# Fitting a nanobody to an Acidobacteriota response regulatory domain

An arginine stands out on one helix of this target, offering a positive charge beside two acidic neighbors. The target is a response regulatory domain-containing protein from unclassified Acidobacteriota, and the binder is a nanobody. All structures and outcomes here come from a model's calculations, not from experiments.

Target sequence: MEPRPTLLVAEPEPLQALSVRKLVLETGKFNVLTAHSTREGVDIFHLFPNITAAILVGESEIDCDKVASAIKGATDKAPVIYLHASIGGRCTRADHDLSSHEPEALLELVRSLFGDPRQIESPSKCA

Starting nanobody: QVQLQESGGGLVQAGGSLRLSCAVSGITVSTYSLYWYRQAPGKQRELVAIITLSGETIYADSAKGRFTISRDNTKNTVYLQMDNLKPEDTAVYYCNAFRGDDDYWGQGTQVTVSS

A model of the two together, with the target as the first chain:
């Protein structure tokens, strides 16, 4: 049995009840764990260290380098994708950097890195 | 003036159930990350369950399938339903509400599971 890839998404609390990034990624058949603060991100990662990747939005409640440092200190196997939203925002520990305003581009990157879970393919043969 | 008051702990036989309550005043629980921790004698405090700011629930491996964290926003109360209890669940259980610089803790409630 091939489990769906699990993504940790750390993003500001959505103004609506629904996260657009979570919706887009789950429509693409990725499992999503959501965190809305640095502490939630670190604590959720420690509970689920076998995540496929972390997606970290650079906003006030989320210190991307702090979350990324916790992940990189434990594993080399989970890429960190930084989503820049603020002026001067930086995440030096991130492996990828995209705009937080483009959730479709995020889905395309995740598919390129890990394959499309909606298709019946081996993850190692997704090219 | 923020208060978190745990209740519902006690002595229970292995295989039994308890429901812990954390009555909260001075803040609105729906705007905080909500946690249950436990600490057994001589051990470090460990995280048991989280309700995230968006209301999603996440559990430690030791609690999955047996424990359920929930909240009732109309009663401003956080719960931990504990089923199929084991002696290794014996600990003081703490609720915690966290947001930004706000880090509020209850005083804890003892859970003792006899074999």
């Amino acid at each position: 049995m091939e489990p769906r890839p699990t993504l940790l998404v750390a993003e500001p609390e959505p103004l609506q009840a629904l996260s657009v990034r979570k919706l887009v990624l789950e429509t693409g058949k990725f499992n999503v764990l959501t965190a809305h603060s640095t502490r939630e991100g670190v604590d959720i990662f420690h509970l689920f260290p076998n995540i496929t990747a972390a997606i970290l939005v650079g906003e006030s409640e989320i210190d991307c380098d702090k979350v990324a440092s916790a992940i990189k200190g434990a594993t080399d196997k989970a890429p960190v994708i930084y989503l820049h939203a603020s002026i001067g925002g930086r995440c030096t520990r991130a492996d990828h950097d995209l705009s937080s305003h483009e959730p479709e581009a995020l889905l395309e990157l995740v598919r390129s890195l890990f394959g499309d879970p909606r298709q019946i393919e081996s993850p190692s043969k997704c090219a | 003036q923020v208060q978190l008051q745990e209740s519902g702990g006690g002595l229970v036989q292995a295989g039994g159930s308890l429901r812990l309550s954390c009555a909260v005043s001075g803040i609105t629980v729906s705007t905080y990350s909500l946690y249950w921790y436990r600490q057994a004698p001589g051990k470090q405090r460990e995280l048991v369950a989280i309700i995230t700011l968006s209301g999603e629930t996440i559990y430690a491996d030791s609690a999955k399938g047996r424990f359920t964290i929930s909240r009732d926003n109309t009663k401003n109360t956080v719960y931990l339903q504990m089923d199929n209890l084991k002696p290794e669940d014996t600990a003081v259980y703490y609720c915690n509400a966290f947001r930004g610089d706000d880090d509020y803790w209850g005083q804890g409630t003892q859970v003792t599971v006899s074999s």

Residues are numbered sequentially, not by an antibody scheme. The arginine is the target's Arg39, initially surrounded by the binder's Tyr35, Tyr37, Asn96, Phe98 and Asp103. The binder's CDR2 loop reaches across the target's Glu40, Asp43, Ile44 and Leu47 to a strand carrying Thr34. Every swap is made in the binder and judged against the working design, the best so far.

## Design 1

Glu56→Ile with Tyr59→Phe, both in CDR2, gives a far poorer predicted binder. The model cannot place it reliably. Glu56 forms a salt bridge with the target's Lys22 and hydrogen bonds to Thr34, which an isoleucine side chain cannot do. Tyr59 only grazes the target, so position 56 is the likelier cause.

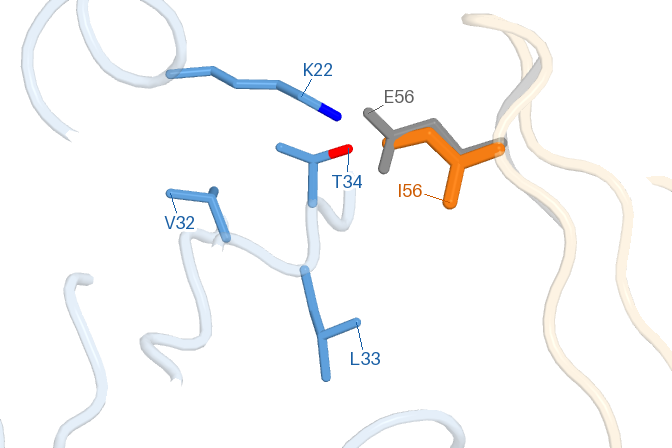
Glu56→Ile, overlaid on the earlier pose near Lys22 and Thr34, with the old side chain gray, the new one orange and target residues blue. The close-ups each come from a single predicted structure, whose polar contacts are dashed; the text counts only contacts that most of the models share.

## Design 2

Glu56→Gln with Gly100→His is computed to be favorable. Gln56 gives up the salt bridge but keeps a hydrogen bond to the target's Thr34 backbone and rests against Leu33, suggesting that polarity matters more than charge here. In CDR3, His100 hydrogen-bonds to the target's Glu61, which glycine hardly reached. Either swap could be responsible, and both enter the working design.

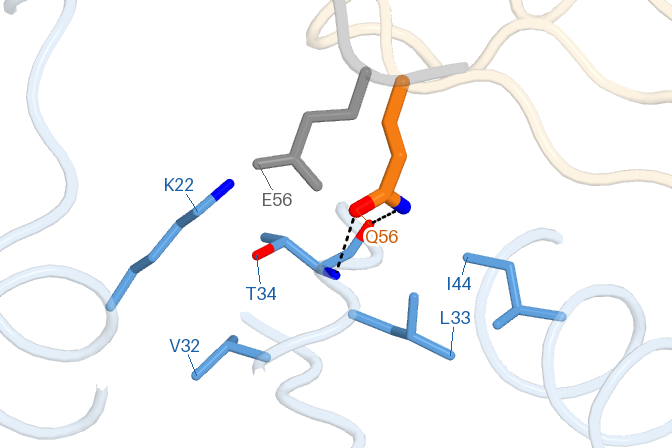
Glu56→Gln beside the target's Lys22, Leu33 and Thr34.

## Design 3

Ser33→His, in CDR1, is predicted to destabilize the complex severely. No dependable pose emerges. The small serine sits against the target's Glu40 and hydrogen-bonds to it, so a ring probably has too little room.

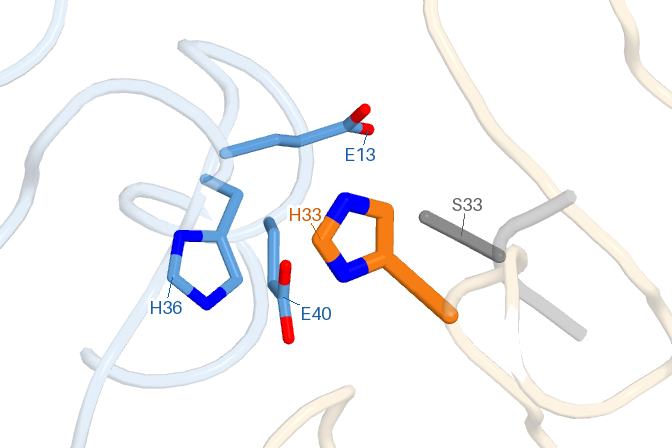
Ser33→His near the target's His36 and Glu40.

## Design 4

Leu53→Phe with Phe98→Tyr is far inferior by the score. Leu53 lies against the target's Glu13 and His36, with its backbone bonded to Glu40, while Phe98 leans on Arg39. Both replacements add bulk and may crowd the site, but the pose is too uncertain to tell.

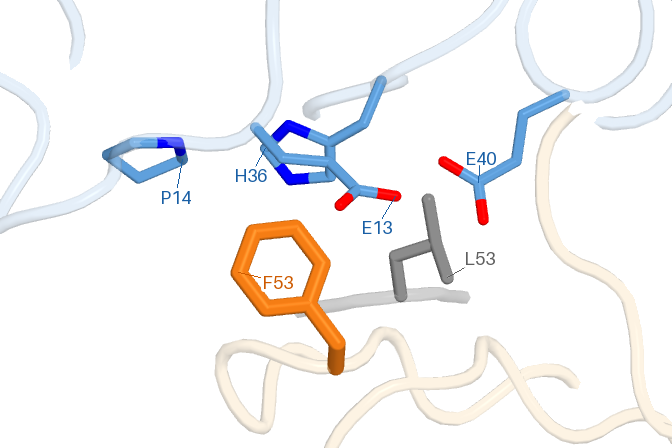
Leu53→Phe near the target's Glu13, His36 and Glu40.

## Design 5

Tyr35→Val, Ile50→Ser and Tyr59→Pro together are computed to be highly unfavorable. The model finds no trustworthy placement. Valine cannot reproduce Tyr35's hydrogen bonds to the target's Arg39 and Asp43, and serine offers less cover for Asp43 and Leu47 than Ile50 does. Proline may also distort the binder's backbone.

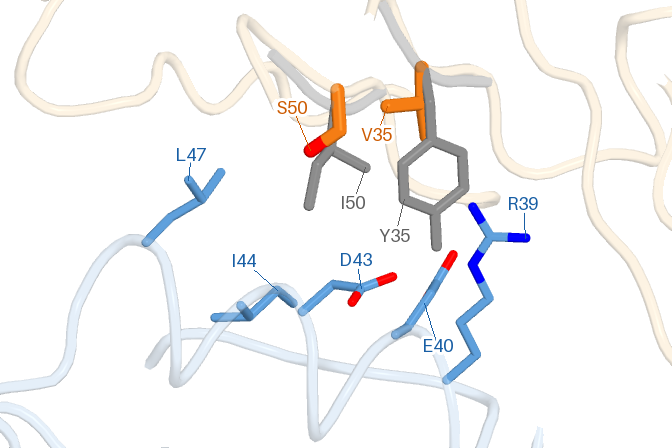
Tyr35→Val and Ile50→Ser, overlaid on the earlier pose near the target's Arg39, Asp43 and Leu47.

## Design 6

With Thr52→Tyr and Asp103→Asn, the nanobody is a much poorer predicted binder. Its position on the target becomes uncertain. Tyrosine may be too large for the spot where Thr52 meets the target's Glu40, and neutral asparagine cannot keep Asp103's salt bridge to Arg39.

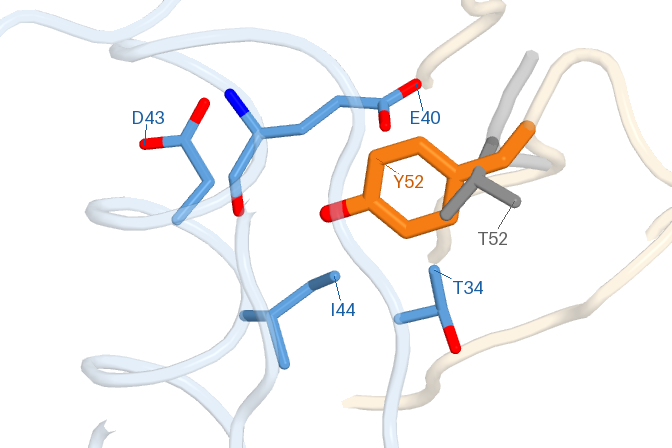
Thr52→Tyr, overlaid on the earlier pose near the target's Glu40 and Ile44.

## Design 7

Ser33→Lys with Asn96→Glu is predicted to be strongly destabilizing. On paper the charges match, lysine facing the target's Glu40 and glutamate facing Arg39, yet no reliable pose results. Ser33 and Asn96 already hydrogen-bond to those residues, and longer side chains may not fit.

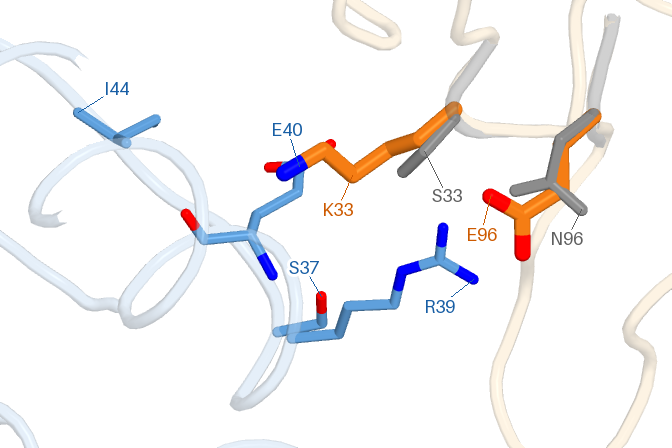
Ser33→Lys and Asn96→Glu, overlaid on the earlier pose near the target's Arg39 and Glu40.

## Design 8

Phe98→Leu with His100→Gly is inferior by the score. Leu98 still contacts the target's Arg39 and adds Glu40, but glycine gives up the hydrogen bond and close contact with Glu61. The binder's Ser33 and Tyr35 also lose some packing. Since this undoes half of design 2, the missing side chain at 100 is a plausible cause, though not an isolated one.

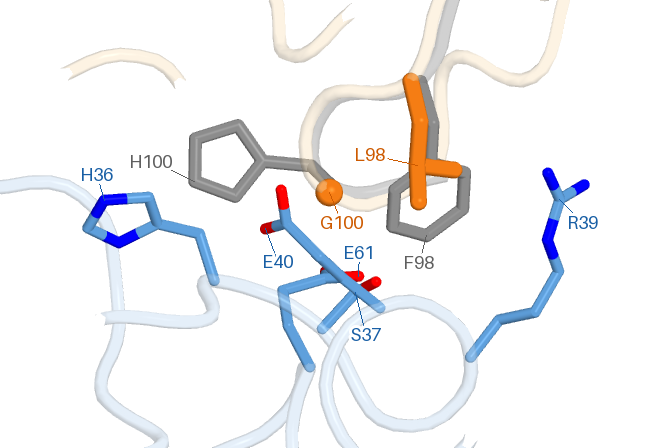
Phe98→Leu and His100→Gly near the target's Arg39, Glu40 and Glu61, with the old binder overlaid on the new pose.

## Design 9

Combining Ile50→Leu, Thr52→Ser and Phe98→Trp is computed to be very unfavorable. The first two swaps subtly reshape the surface facing the target's Glu40, Asp43 and Leu47, while the third puts a larger ring beside Arg39. Without a credible pose, the contacts cannot separate their effects.

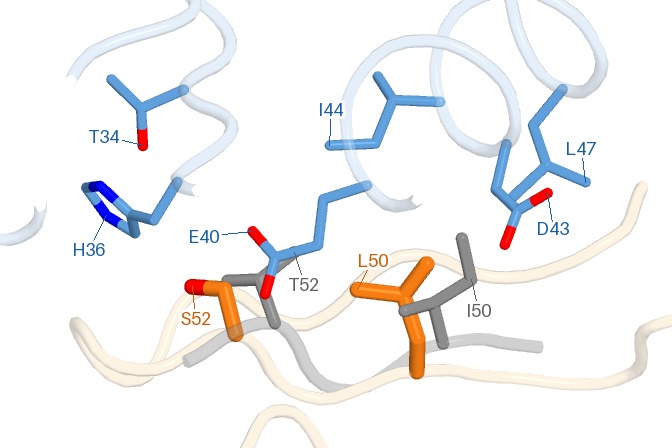
Ile50→Leu and Thr52→Ser near the target's Glu40, Asp43 and Leu47.

## Design 10

Ser33→Arg, Tyr59→Lys and His100→Tyr yield a far poorer predicted binder. The model again cannot settle on a pose. Serine's bond to the target's Glu40 and histidine's bond to Glu61 are both at stake. Crowding at position 33 would fit the histidine and lysine results, although the other swaps may contribute.

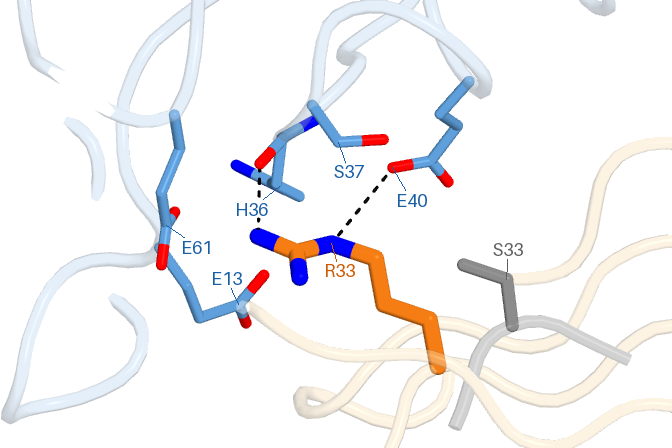
Ser33→Arg near the target's His36, Ser37 and Glu40.

## Design 11

His100→Asn leaves the score essentially unchanged. Asparagine only brushes the target's Glu61, so histidine's hydrogen bond appears dispensable. That bond alone is therefore unlikely to explain designs 2 and 8. The working design keeps His100.

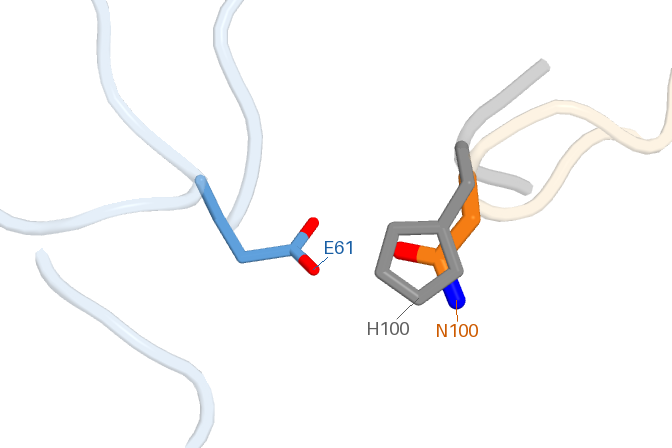
His100→Asn beside the target's Glu61.

## Design 12

Ile50→Leu, Leu53→Asp and Phe98→Val are together predicted to destabilize the complex greatly. No convincing pose is found. Aspartate brings negative charge near the target's Glu13 and Glu40, valine has less reach toward Arg39, and leucine reshapes the contact with Asp43 and Leu47. Any of these could matter.

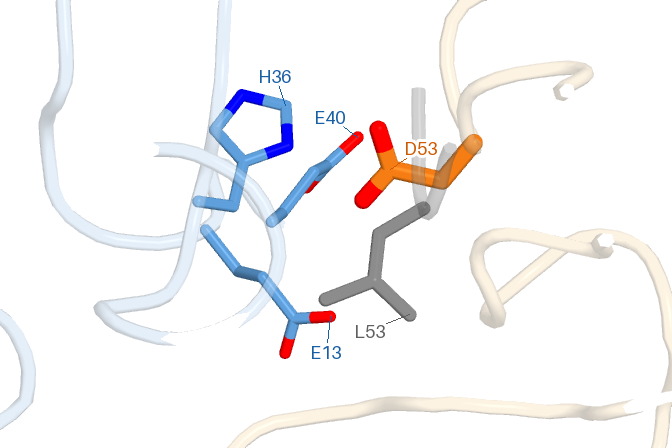
Leu53→Asp near the target's Glu13, His36 and Glu40.

## Design 13

Ser54→Glu, in CDR2, is superior by the score. In the working design, serine scarcely reaches the target's His36. The longer glutamate hydrogen-bonds to it and also lies against Arg21 and Thr34. These gains apparently outweigh contacts lost between the binder's Thr52 and Leu53 and the target's Glu40, and between Ile58 and the target's Ile44. Glu54 joins the working design.

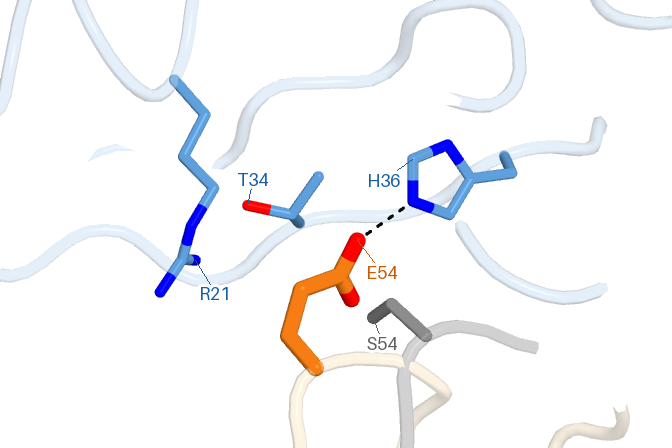
Ser54→Glu among the target's Arg21, Thr34 and His36.

## Design 14

Tyr35→Asp is computed to be unfavorable. Tyrosine hydrogen-bonds to the target's Asp43 and rests against it. Aspartate gains a salt bridge with Arg39 but sits close to the like charge of Asp43, and the binder's Ile50 loses contact with Asp43 and Ile44. Repulsion and lost packing probably outweigh the new contacts, even with a further salt bridge from Glu54 to the target's Lys22.

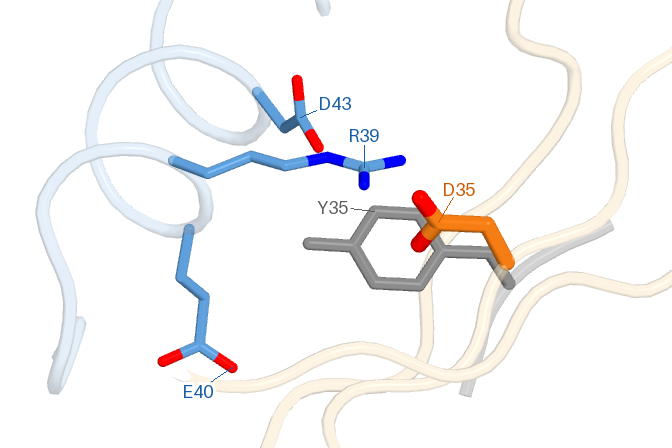
Tyr35→Asp near the target's Arg39 and Asp43.

## Design 15

Tyr35→Leu, Ile58→Val and Phe98→Val make a design that is far inferior by the score. Leu35 hardly meets the target's Asp43, and Val98 largely abandons phenylalanine's contacts with Ser37, Arg39 and Glu40. Val58 keeps Leu47 and adds Leu33, while the binder's Tyr37 gains a bond to Asp43. The losses at 35 and 98 are thus the likelier explanation.

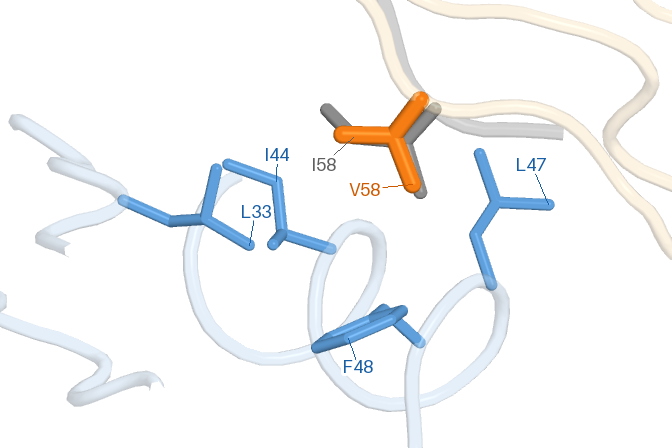
Ile58→Val near the target's Leu33 and Leu47.

## Design 16

Leu53→Ser, Ile58→Phe and Phe98→Leu are predicted to stabilize the complex. Where Ile58 contacts only the target's Leu47, Phe58 spans Leu33, Ile44, Leu47 and Phe48, a hydrophobic patch well suited to an aromatic ring. Ser53 mostly withdraws from His36, Leu98 retains Arg39 and Glu40, and the binder's Arg99 loses a salt bridge to Glu13. Phe58 is the most plausible source of the gain, but it is not tested alone. All three swaps are kept.

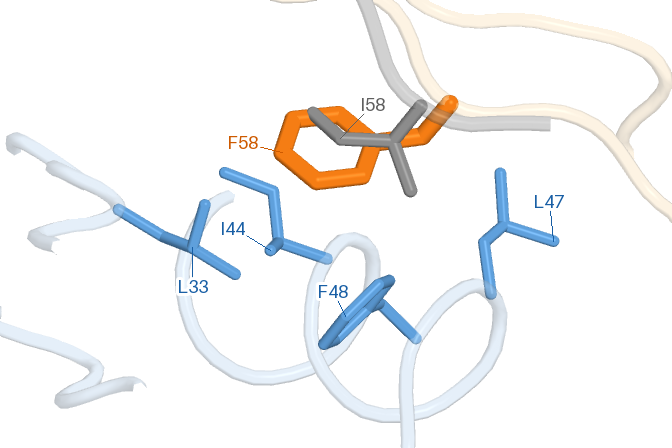
Ile58→Phe against the target's Leu33, Ile44, Leu47 and Phe48.

## The final design

Design 16 is the best overall, a far better predicted binder than the start, with a confidently modelled interface. It carries Leu53→Ser, Ser54→Glu, Glu56→Gln, Ile58→Phe, Phe98→Leu and Gly100→His.

Final sequence: QVQLQESGGGLVQAGGSLRLSCAVSGITVSTYSLYWYRQAPGKQRELVAIITSEGQTFYADSAKGRFTISRDNTKNTVYLQMDNLKPEDTAVYYCNALRHDDDYWGQGTQVTVSS

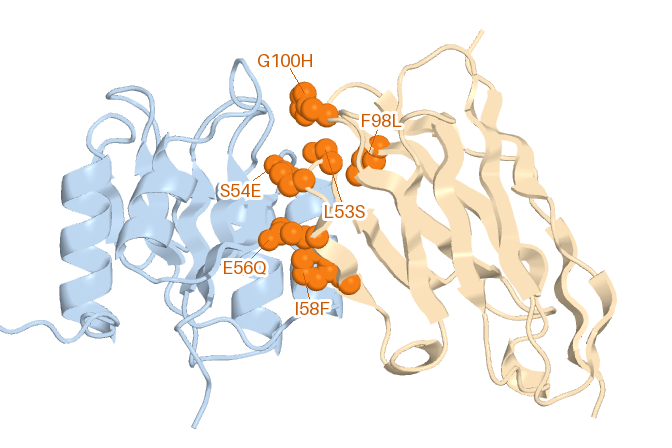
The final complex, with the target pale blue, the binder pale orange and side chains that differ from the start as orange spheres.

## What this target wants

The predictions favor a polar cradle for the target's Arg39, built from the binder's Tyr37, Asn96 and negatively charged Asp103, with leucine or phenylalanine alongside at 98. The target's acidic Glu40 and Asp43 are best met by neutral hydrogen-bond donors: a small serine at 33 and a tyrosine at 35.

On the hydrophobic patch, the favored binder residues are Leu47, Ile50 and an aromatic Phe58. Nearby, long polar side chains suit the site, with Glu54 reaching the target's His36 and Gln56 bonding to the backbone of Val32 and Thr34. Position 100 accepts histidine or asparagine.

The predictions argue against bulk at 33 and negative charge at 35. More tentatively, because these swaps come only in combinations, they disfavor isoleucine at 56, a neutral residue at 103, and valine or larger rings at 98. Where the target's opposite charges sit so close together, a new salt bridge is no guarantee of better predicted binding.